Designing an antibody Fv against a Clostridium tetani ACT domain

The surface our binder covers is mostly one helix, together with the loop residues at its ends and a nearby strand. It offers charged and polar side chains alongside exposed hydrophobic ones, and belongs to the ACT domain of the UPF0735 protein CTC_00116 from Clostridium tetani. All structures and binding effects here are computed, and none is measured.

Target sequence: IISVTLNHRPGTLSKILDKIALYKGNILTINQEIPIHNTANVNITFDISQLNIEFNRLLEEISAMDNVIKLDLIAM

Starting Fv: VH: EVQLVESGGGLVQPGGSLRLSCAASGFTFSYYNMVWVRQAPGKGLEWVAFIYEGGSDTYYADTMKGRFTISRDNSKNTLYLQMNSLRAEDTAVYYCTRGNVVQFYLEVWGQGTLVTVSS VL: DIQMTQSPSSLSASVGDRVTITCSASSSVKLFYWYQQKPGKSPKPWIYRATFLQSGVPSRFSGSGSGTDFTLTISSLQPEDFATYYCQHYHGGTITFGQGTKVEIK

Co-folded model of the target and the binder:
């Protein structure tokens, strides 16, 4: 189980979740804060036991997505 | 304490082979991408090879392709660089580095091991 | 294959001077970094994602730029800033360093 925090522009969350699901990450919780200055923090917890790529490659792809400002790892 | 310790460097003749090792301690090795970077005496930094945390994806600088092989053994917390067909221009200090998981910069560097390729 | 070109290759400046080092990429890059290396030592990460200072880096350092052109600036040069600075690009497992800029203090 992995938890990450993202800072992103609104409208990007669904694309982030689709990316995680594409690689067989199983989304467990999503907690998004109210956007401030057109950016929002979201905490996503997901199960990587069935993940079909290297975890660090998934993080790299999320971090490189348009409108993803910052990615932090909370727990592994 | 997080540490990376390289070994296996030394003097080798052109055409020879060496295998470098990097022993990791103080962190969960299998979480991190690992990288070899070299620096010829008095010269700049040059990337050699990259391996993802699980060991399945590897990448090489063009000048090293076909001659060098990066690998890792996560059960032994060890990174390897197999160097074959060595040339004088491969003379350098070889650094083992740990990639940052979320920001991807080379955050932890070993002290380096010197490889000298000379007759 | 992306080339990273630093300018200048070396410079000499007085304590208190404003120093600017540039790095130009042959094509647009997203993940860009700076490293400091002192003689006889391993490099240290210095600035990540072009603008964020590593922990312990003095606030006189700053990074800027995006796309192909990036700068590292030292607002008031100090004697301990003598070092070689390298820019670096990362993309999908591949890494390129600039050739380095040596900063000397008079």
């Amino acid at each position: 189980i992995i938890s990450v925090t993202l800072n992103h522009r609104p409208g990007t969350l669904s694309k982030i979740l689709d990316k995680i699901a594409l690689y067989k990450g199983n989304i467990l919780t999503i907690n998004q804060e109210i956007p401030i200055h057109n950016t929002a923090n979201v905490n996503i917890t997901f199960d990587i036991s069935q993940l079909n790529i290297e975890f660090n490659r998934l993080l790299e792809e999320i971090s490189a997505m348009d409108n993803v400002i910052k990615l932090d790892l909370i727990a592994m | 304490e997080v540490q990376l310790v390289e070994s296996g460097g030394g003097l080798v003749q052109p055409g020879g082979s060496l295998r470098l090792s990097c022993a990791a301690s103080g962190f969960t090795f299998s979480y991190y991408n690992m990288v070899w970077v070299r620096q010829a005496p008095g010269k700049g930094l040059e990337w050699v090879a990259f391996i993802y945390e699980g060991g399945s994806d590897t990448y090489y600088a063009d000048t090293m392709k076909g001659r060098f092989t990066i690998s890792r053994d996560n059960s032994k917390n060890t990174l390897y660089l197999q160097m074959n067909s060595l040339r004088a221009e491969d003379t350098a200090v070889y650094y083992c580095t740990r990639g940052n998981v979320v920001q991807f910069y080379l955050e932890v560097w070993g002290q380096g091991t010197l490889v000298t390729v000379s007759s | 294959d992306i080339q990273m070109t630093q300018s200048p290759s070396s410079l000499s400046a007085s304590v208190g001077d404003r120093v600017t080092i540039t790095c130009s990429a042959s094509s647009s890059v997203k993940l860009f970094y700076w490293y400091q290396q002192k003689p006889g030592k391993s490099p240290k990460p210095w600035i990540y994602r072009a603008t964020f200072l590593q922990s312990g880096v003095p606030s006189r350092f700053s990074g800027s730029g995006s796309g192909t052109d990036f700068t590292l600036t030292i607002s008031s040069l100090q004697p301990e800033d003598f070092a070689t600075y390298y820019c670096q690009h990362y993309h999908g497992g591949t890494i390129t360093f600039g050739q380095g800029t040596k900063v000397e203090i008079k």

Numbering runs sequentially along each chain, without an antibody scheme. Binder residues are marked heavy or light, and all others belong to the target. Each step is made on, and compared with, the baseline, meaning the best design so far.

Step 1. We begin with heavy S56A/F104V and light K30M. Heavy Ser56 hydrogen-bonds to Glu54, and heavy Phe104 rests against Leu59, Glu60 and Ser63. Light Lys30 bonds to the Ala64 backbone and forms a salt bridge with Asp66. This form is predicted to grip the target less tightly, so the baseline stays. The model cannot place it reliably. Each substitution removes a group that made contact, but their effects cannot be separated.

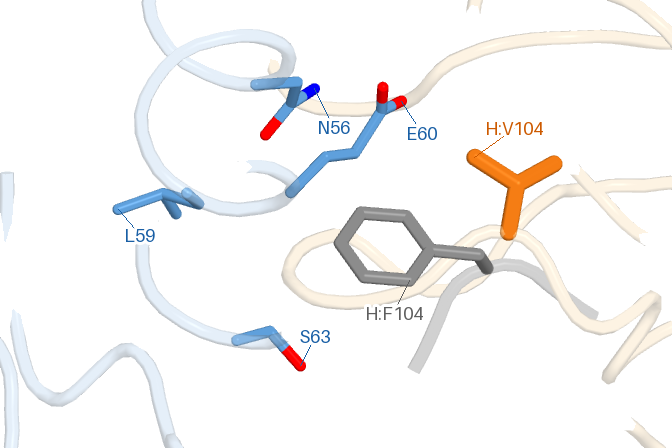
Heavy F104V near target Asn56, Leu59, Glu60 and Ser63, with the old side chain gray, the new one orange and the target blue. The close-ups each come from a single predicted structure, whose polar contacts are dashed; the text follows the consensus of the predictions, so the two can differ.

Step 2. Light G92F alters a CDR-L3 glycine whose backbone hydrogen-bonds to Glu60. With it, the binder is expected to hold the target more firmly, and this becomes the baseline. The backbone bond survives, and the ring lies against Arg57, Glu60 and Glu61. Long charged side chains have nonpolar stems, and covering these probably outweighs the loss of a bond from heavy Gln103 to the Leu71 backbone.

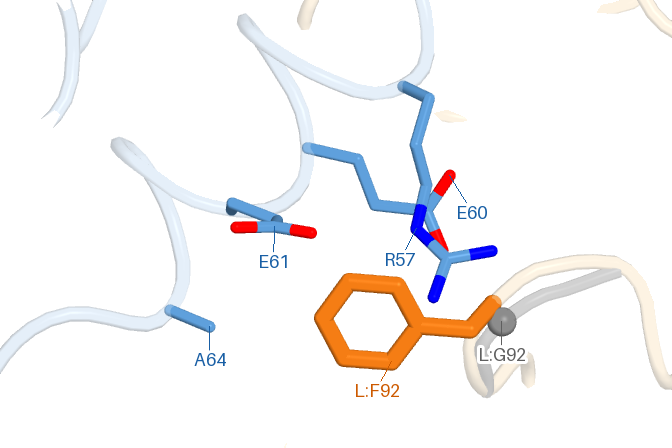
Light G92F with target Arg57, Glu60, Glu61 and Ala64.

Step 3. Heavy S56D replaces the CDR-H2 serine that bonds to Glu54 through both backbone and hydroxyl. When you put it into the binder, predicted affinity falls, and we keep the serine. The backbone bond remains, but the side-chain bond is gone and a carboxylate now sits close to Glu54. Repulsion between like charges is the likely cost.

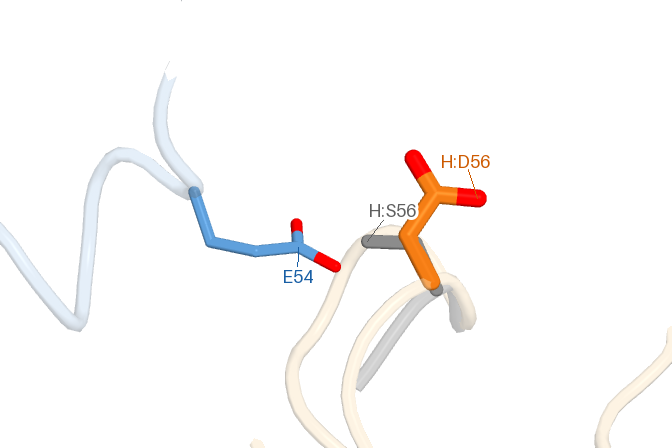
Heavy S56D beside target Glu54.

Step 4. Heavy Y52G removes a tyrosine that lies across Glu54, Asn56 and Arg57 and hydrogen-bonds to Glu60. The Y52G form is modelled to grip far less tightly and is dropped. No dependable binding arrangement emerges. Glycine supplies neither ring nor hydroxyl, and may also loosen the loop.

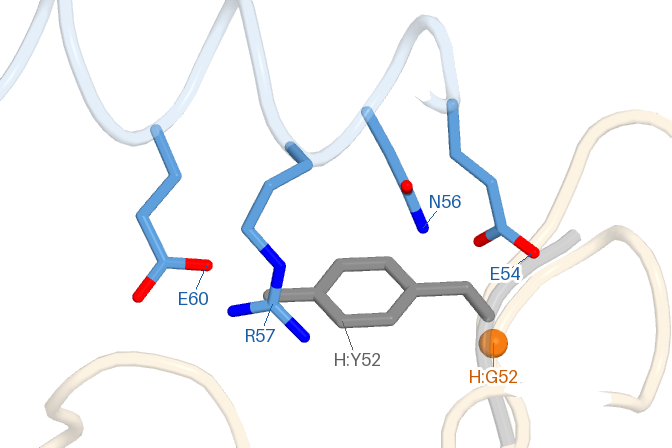
Heavy Y52G with target Glu54, Asn56, Arg57 and Glu60.

Step 5. Next come heavy G54D and light K30I/Y90R. Heavy Gly54 bonds through its backbone to target Glu54, light Lys30 bonds to the Ala64 backbone, and light Tyr90 both touches and hydrogen-bonds to Glu60. With these, the computed hold is far weaker, and the baseline stands. The variant's position on the target is uncertain. An acid near Glu54 recalls step 3, though either light substitution could matter as much.

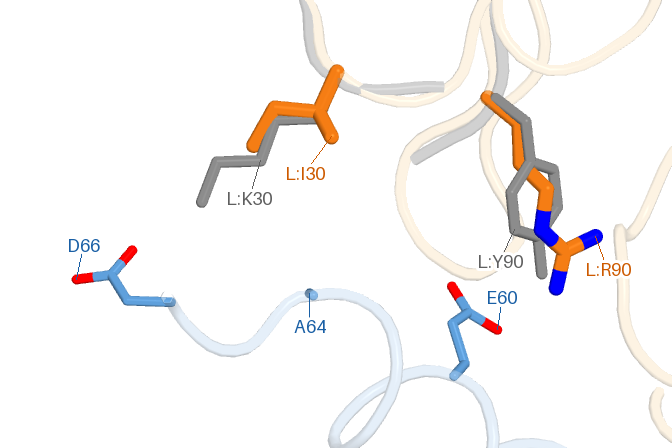
Light K30I/Y90R, laid onto the earlier design's pose, with target Glu60, Ala64 and Asp66.

Step 6. Heavy E53K reverses a charge close to Glu54. Heavy Glu53 touches Glu54 and Asn56, and hydrogen-bonds to the Asn56 side chain and the backbones of Phe55 and Asn56. When you make this substitution, predicted affinity falls sharply, so the glutamate stays. The model finds no convincing complex. Backbone NH groups at the start of a helix need acceptors, which a carboxylate provides and lysine cannot. That role probably outweighs the nearby like charge.

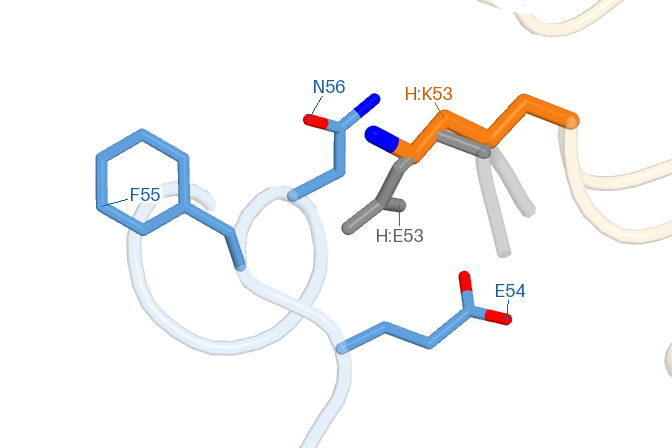
Heavy E53K with target Glu54, Phe55 and Asn56.

Step 7. In heavy N33S/D57N/G99Q, heavy Asn33 starts out touching and bonding to Asn56, heavy Asp57 sits near the like-charged Glu54, and heavy Gly99 has no steady contact. This form is predicted to grip more tightly, and all three substitutions enter the baseline. Heavy Ser33 keeps a bond to Asn56, heavy Asn57 settles against Glu54, and heavy Gln99 only grazes Glu60. Heavy Gly55 and Ser56 lose their bonds to Glu54. Relief of repulsion is a plausible explanation, but no substitution is tested alone.

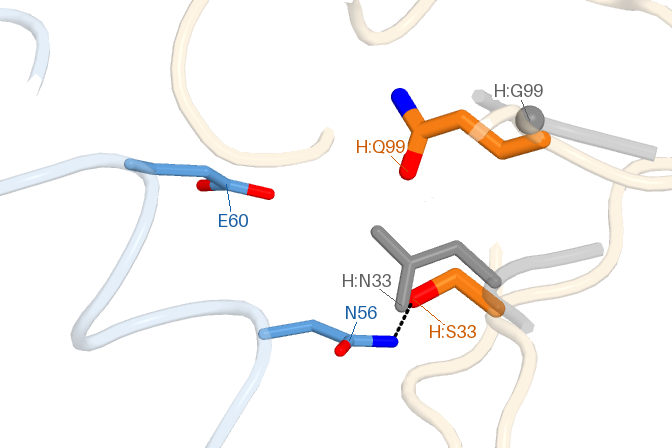
Heavy N33S/G99Q with target Asn56 and Glu60.

Step 8. Light G93K changes a CDR-L3 glycine that just brushes Glu60. With G93K, the binder is expected to hold far less firmly, and we retain the glycine. No reliable placement results, and the old contact is too slight to explain why. The loop may need glycine's small size or backbone freedom.

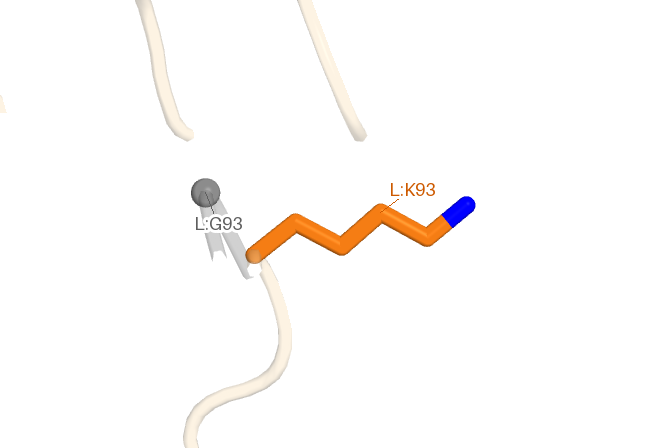
Light G93K, with no target residue close enough to be drawn.

Step 9. We now combine heavy Y52K with light K30A/Y90F. Both tyrosines touch and hydrogen-bond to Glu60, heavy Tyr52 also covers Glu54, Asn56 and Arg57, and light Lys30 bonds to the Ala64 backbone. When you put these in, modelled affinity drops steeply, leaving the baseline unchanged. The binding arrangement is unresolved. Both hydroxyls that served Glu60 are gone, although step 4 suggests that losing heavy Tyr52 could suffice.

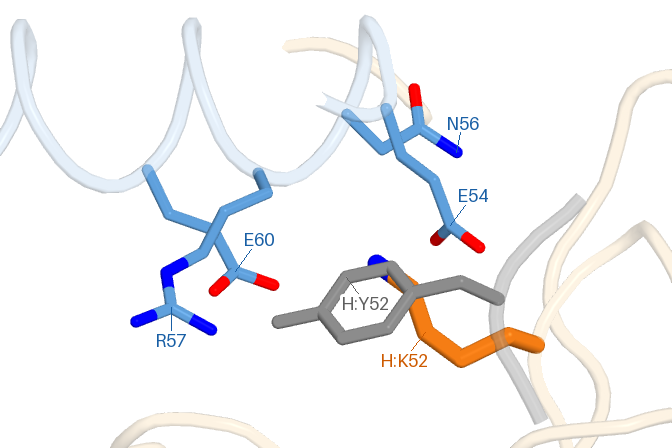
Heavy Y52K with target Glu54, Asn56, Arg57 and Glu60.

Step 10. Light L31F replaces a CDR-L1 leucine that makes no consistent target contact. The L31F form is predicted to grip far more tightly and becomes the baseline. The ring reaches Ser63 and Ala64, and light Lys30 now also rests on Ala64. These small residues leave the end of the helix accessible, and a longer, flat side chain probably covers surface that leucine misses.

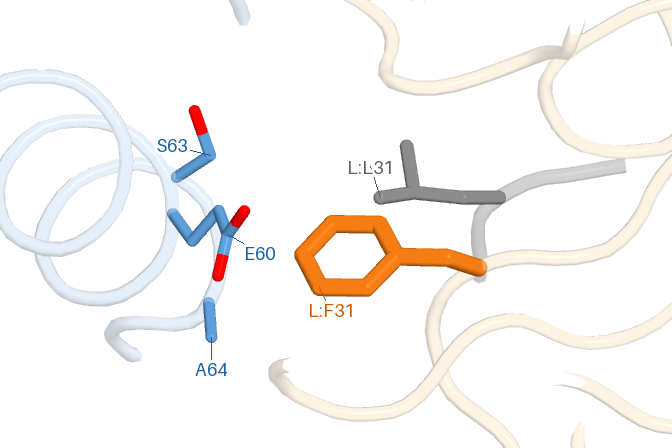
Light L31F with target Glu60, Ser63 and Ala64.

Step 11. Heavy Y52N comes with light K30D/Y90R. Heavy Tyr52 spans Glu54, Asn56, Arg57 and Glu60, both tyrosines bond to Glu60, and light Lys30 leans on Ala64. With this set, the expected hold is much weaker, and none of it is kept. The model settles on no trustworthy pose. Arginine could in principle pair with Glu60, but any such benefit appears too small to offset the other changes.

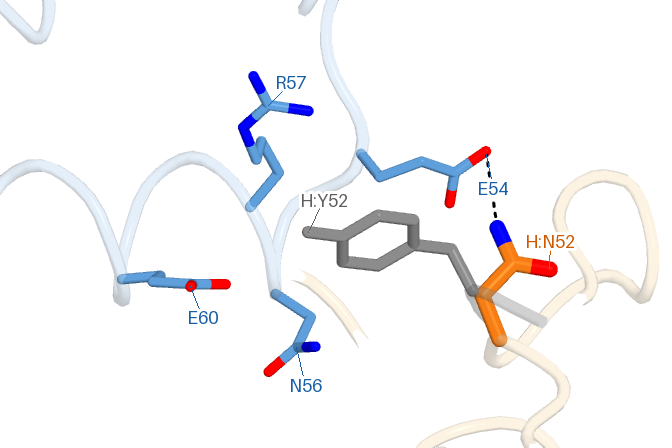
Heavy Y52N with target Glu54, Asn56, Arg57 and Glu60.

Step 12. Heavy Y52V alone replaces that same broadly contacting tyrosine and its bond to Glu60. When you introduce it, predicted affinity falls a long way, and the tyrosine stays. Valine reaches only Arg57. Heavy Ser33 shifts its bond from Asn56 to Arg57, while heavy Glu53 gains a salt bridge to Arg57 but loses the Phe55 backbone. Heavy Val101 meets Asn56, and heavy Tyr31 leaves Met76. Taken with the other replacements here, this suggests that the tyrosine's reach helps position its neighbours.

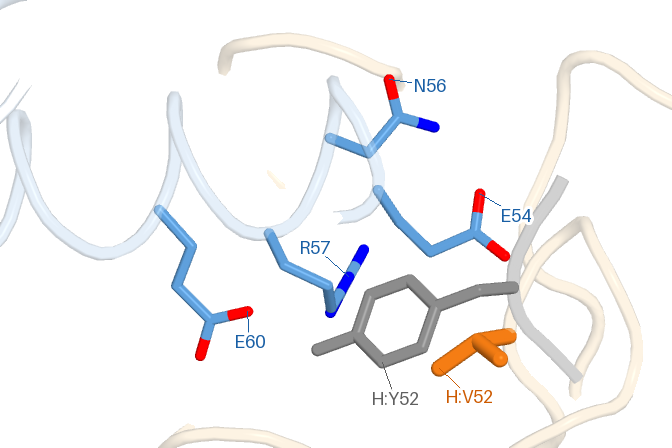
Heavy Y52V with target Glu54, Asn56, Arg57 and Glu60.

Step 13. Light F92R exchanges the ring lying on Arg57, Glu60 and Glu61 for a positive side chain. This form is computed to grip less tightly, so we keep phenylalanine. Arginine makes a salt bridge with Glu61, but presses against the like-charged Arg57 and gives up the packing on Glu60. A patch of mixed charge seems to suit a neutral ring better.

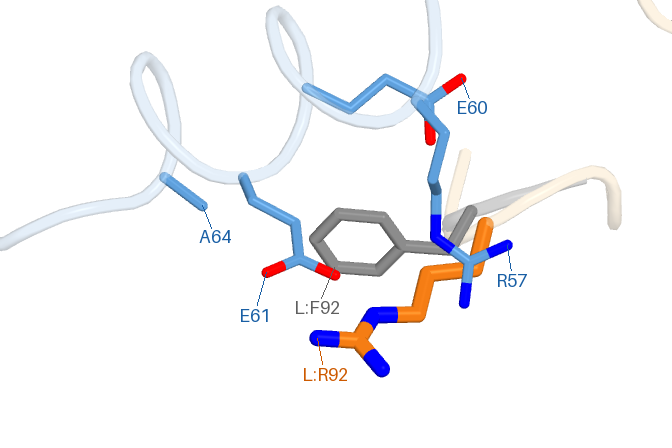
Light F92R with target Arg57, Glu60, Glu61 and Ala64.

Step 14. Heavy F104Y adds a hydroxyl to the CDR-H3 ring that contacts Leu59, Glu60 and Ser63. With it, the binder is predicted to hold far less firmly, and the baseline remains. Tyrosine bonds to Ser63 and the backbones of Leu59 and Glu60, but no longer packs against Leu59. The contacts alone do not explain so large a loss. Burying a hydroxyl may cost more than its new bonds repay.

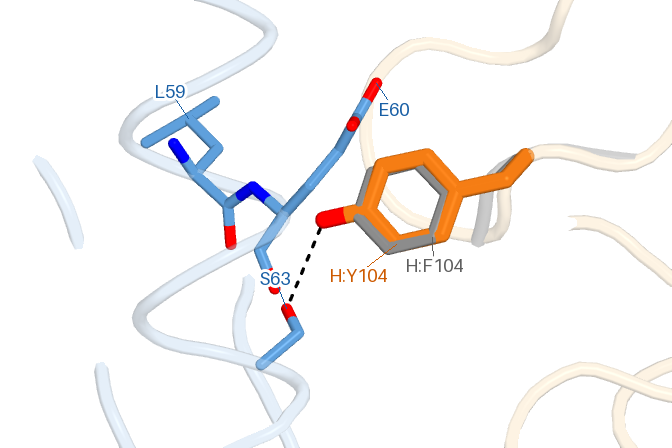
Heavy F104Y with target Leu59, Glu60 and Ser63.

Step 15. Heavy Y31S/S33D/F104L alters three contacts. Heavy Tyr31 touches Met76 and bonds through its backbone to Asn56, heavy Ser33 also bonds to Asn56, and heavy Phe104 covers Leu59, Glu60 and Ser63. When you put these in, modelled affinity falls heavily, and they are discarded. The Asn56 bonds persist, but Met76 is released, heavy Asp33 brings negative charge near Glu60, and heavy Leu104 touches only Glu60. Any of these may contribute, and small gains elsewhere do not compensate.

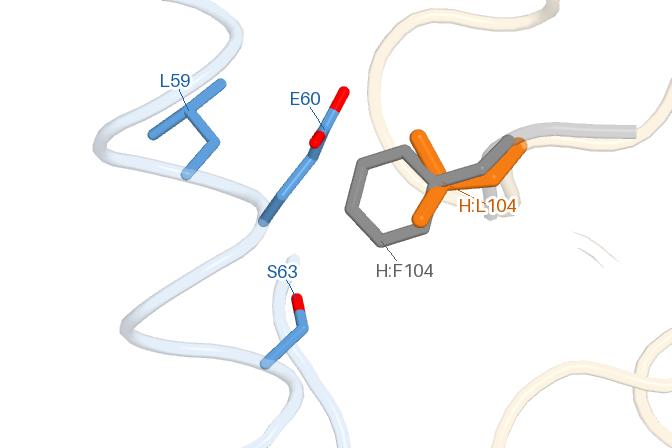
Heavy F104L with target Leu59, Glu60 and Ser63.

The best design is the baseline from step 10, carrying heavy N33S/D57N/G99Q and light L31F/G92F. It is predicted to bind far more tightly than the starting Fv, with a confidently modelled interface.

Final Fv: VH: EVQLVESGGGLVQPGGSLRLSCAASGFTFSYYSMVWVRQAPGKGLEWVAFIYEGGSNTYYADTMKGRFTISRDNSKNTLYLQMNSLRAEDTAVYYCTRQNVVQFYLEVWGQGTLVTVSS VL: DIQMTQSPSSLSASVGDRVTITCSASSSVKFFYWYQQKPGKSPKPWIYRATFLQSGVPSRFSGSGSGTDFTLTISSLQPEDFATYYCQHYHFGTITFGQGTKVEIK

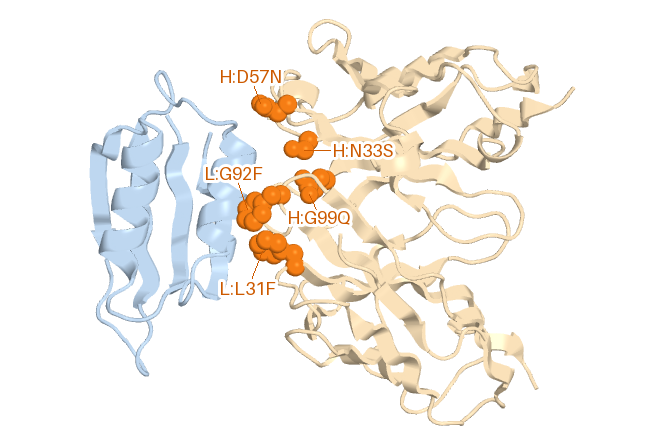
The whole final complex, with the target pale blue, the binder pale orange and the side chains that differ from the start as orange spheres.

What does this target want from a binder? The predictions favor aromatic cover along the helix: tyrosine at heavy 52 across Glu54, Asn56, Arg57 and Glu60, and phenylalanine at heavy 104 on Leu59, at light 92 over Arg57, Glu60 and Glu61, and at light 31 on Ser63 and Ala64. They also favor an acceptor, heavy Glu53, at the start of the helix. Neutral polar residues at heavy 33 and 57 and light Tyr90 serve Asn56, Glu54 and Glu60 respectively, though none is tested alone. Heavy Tyr31 and Val102 extend the contact to Met76 and the Leu71 to Leu73 strand.

The predictions argue against adding acid near Glu54, placing positive charge at light 92 beside Arg57, shrinking heavy Tyr52, adding a hydroxyl at heavy 104, or replacing light Gly93 with lysine. On this surface, a new hydrogen bond or salt bridge is not expected to make up for the packing of a well-placed ring.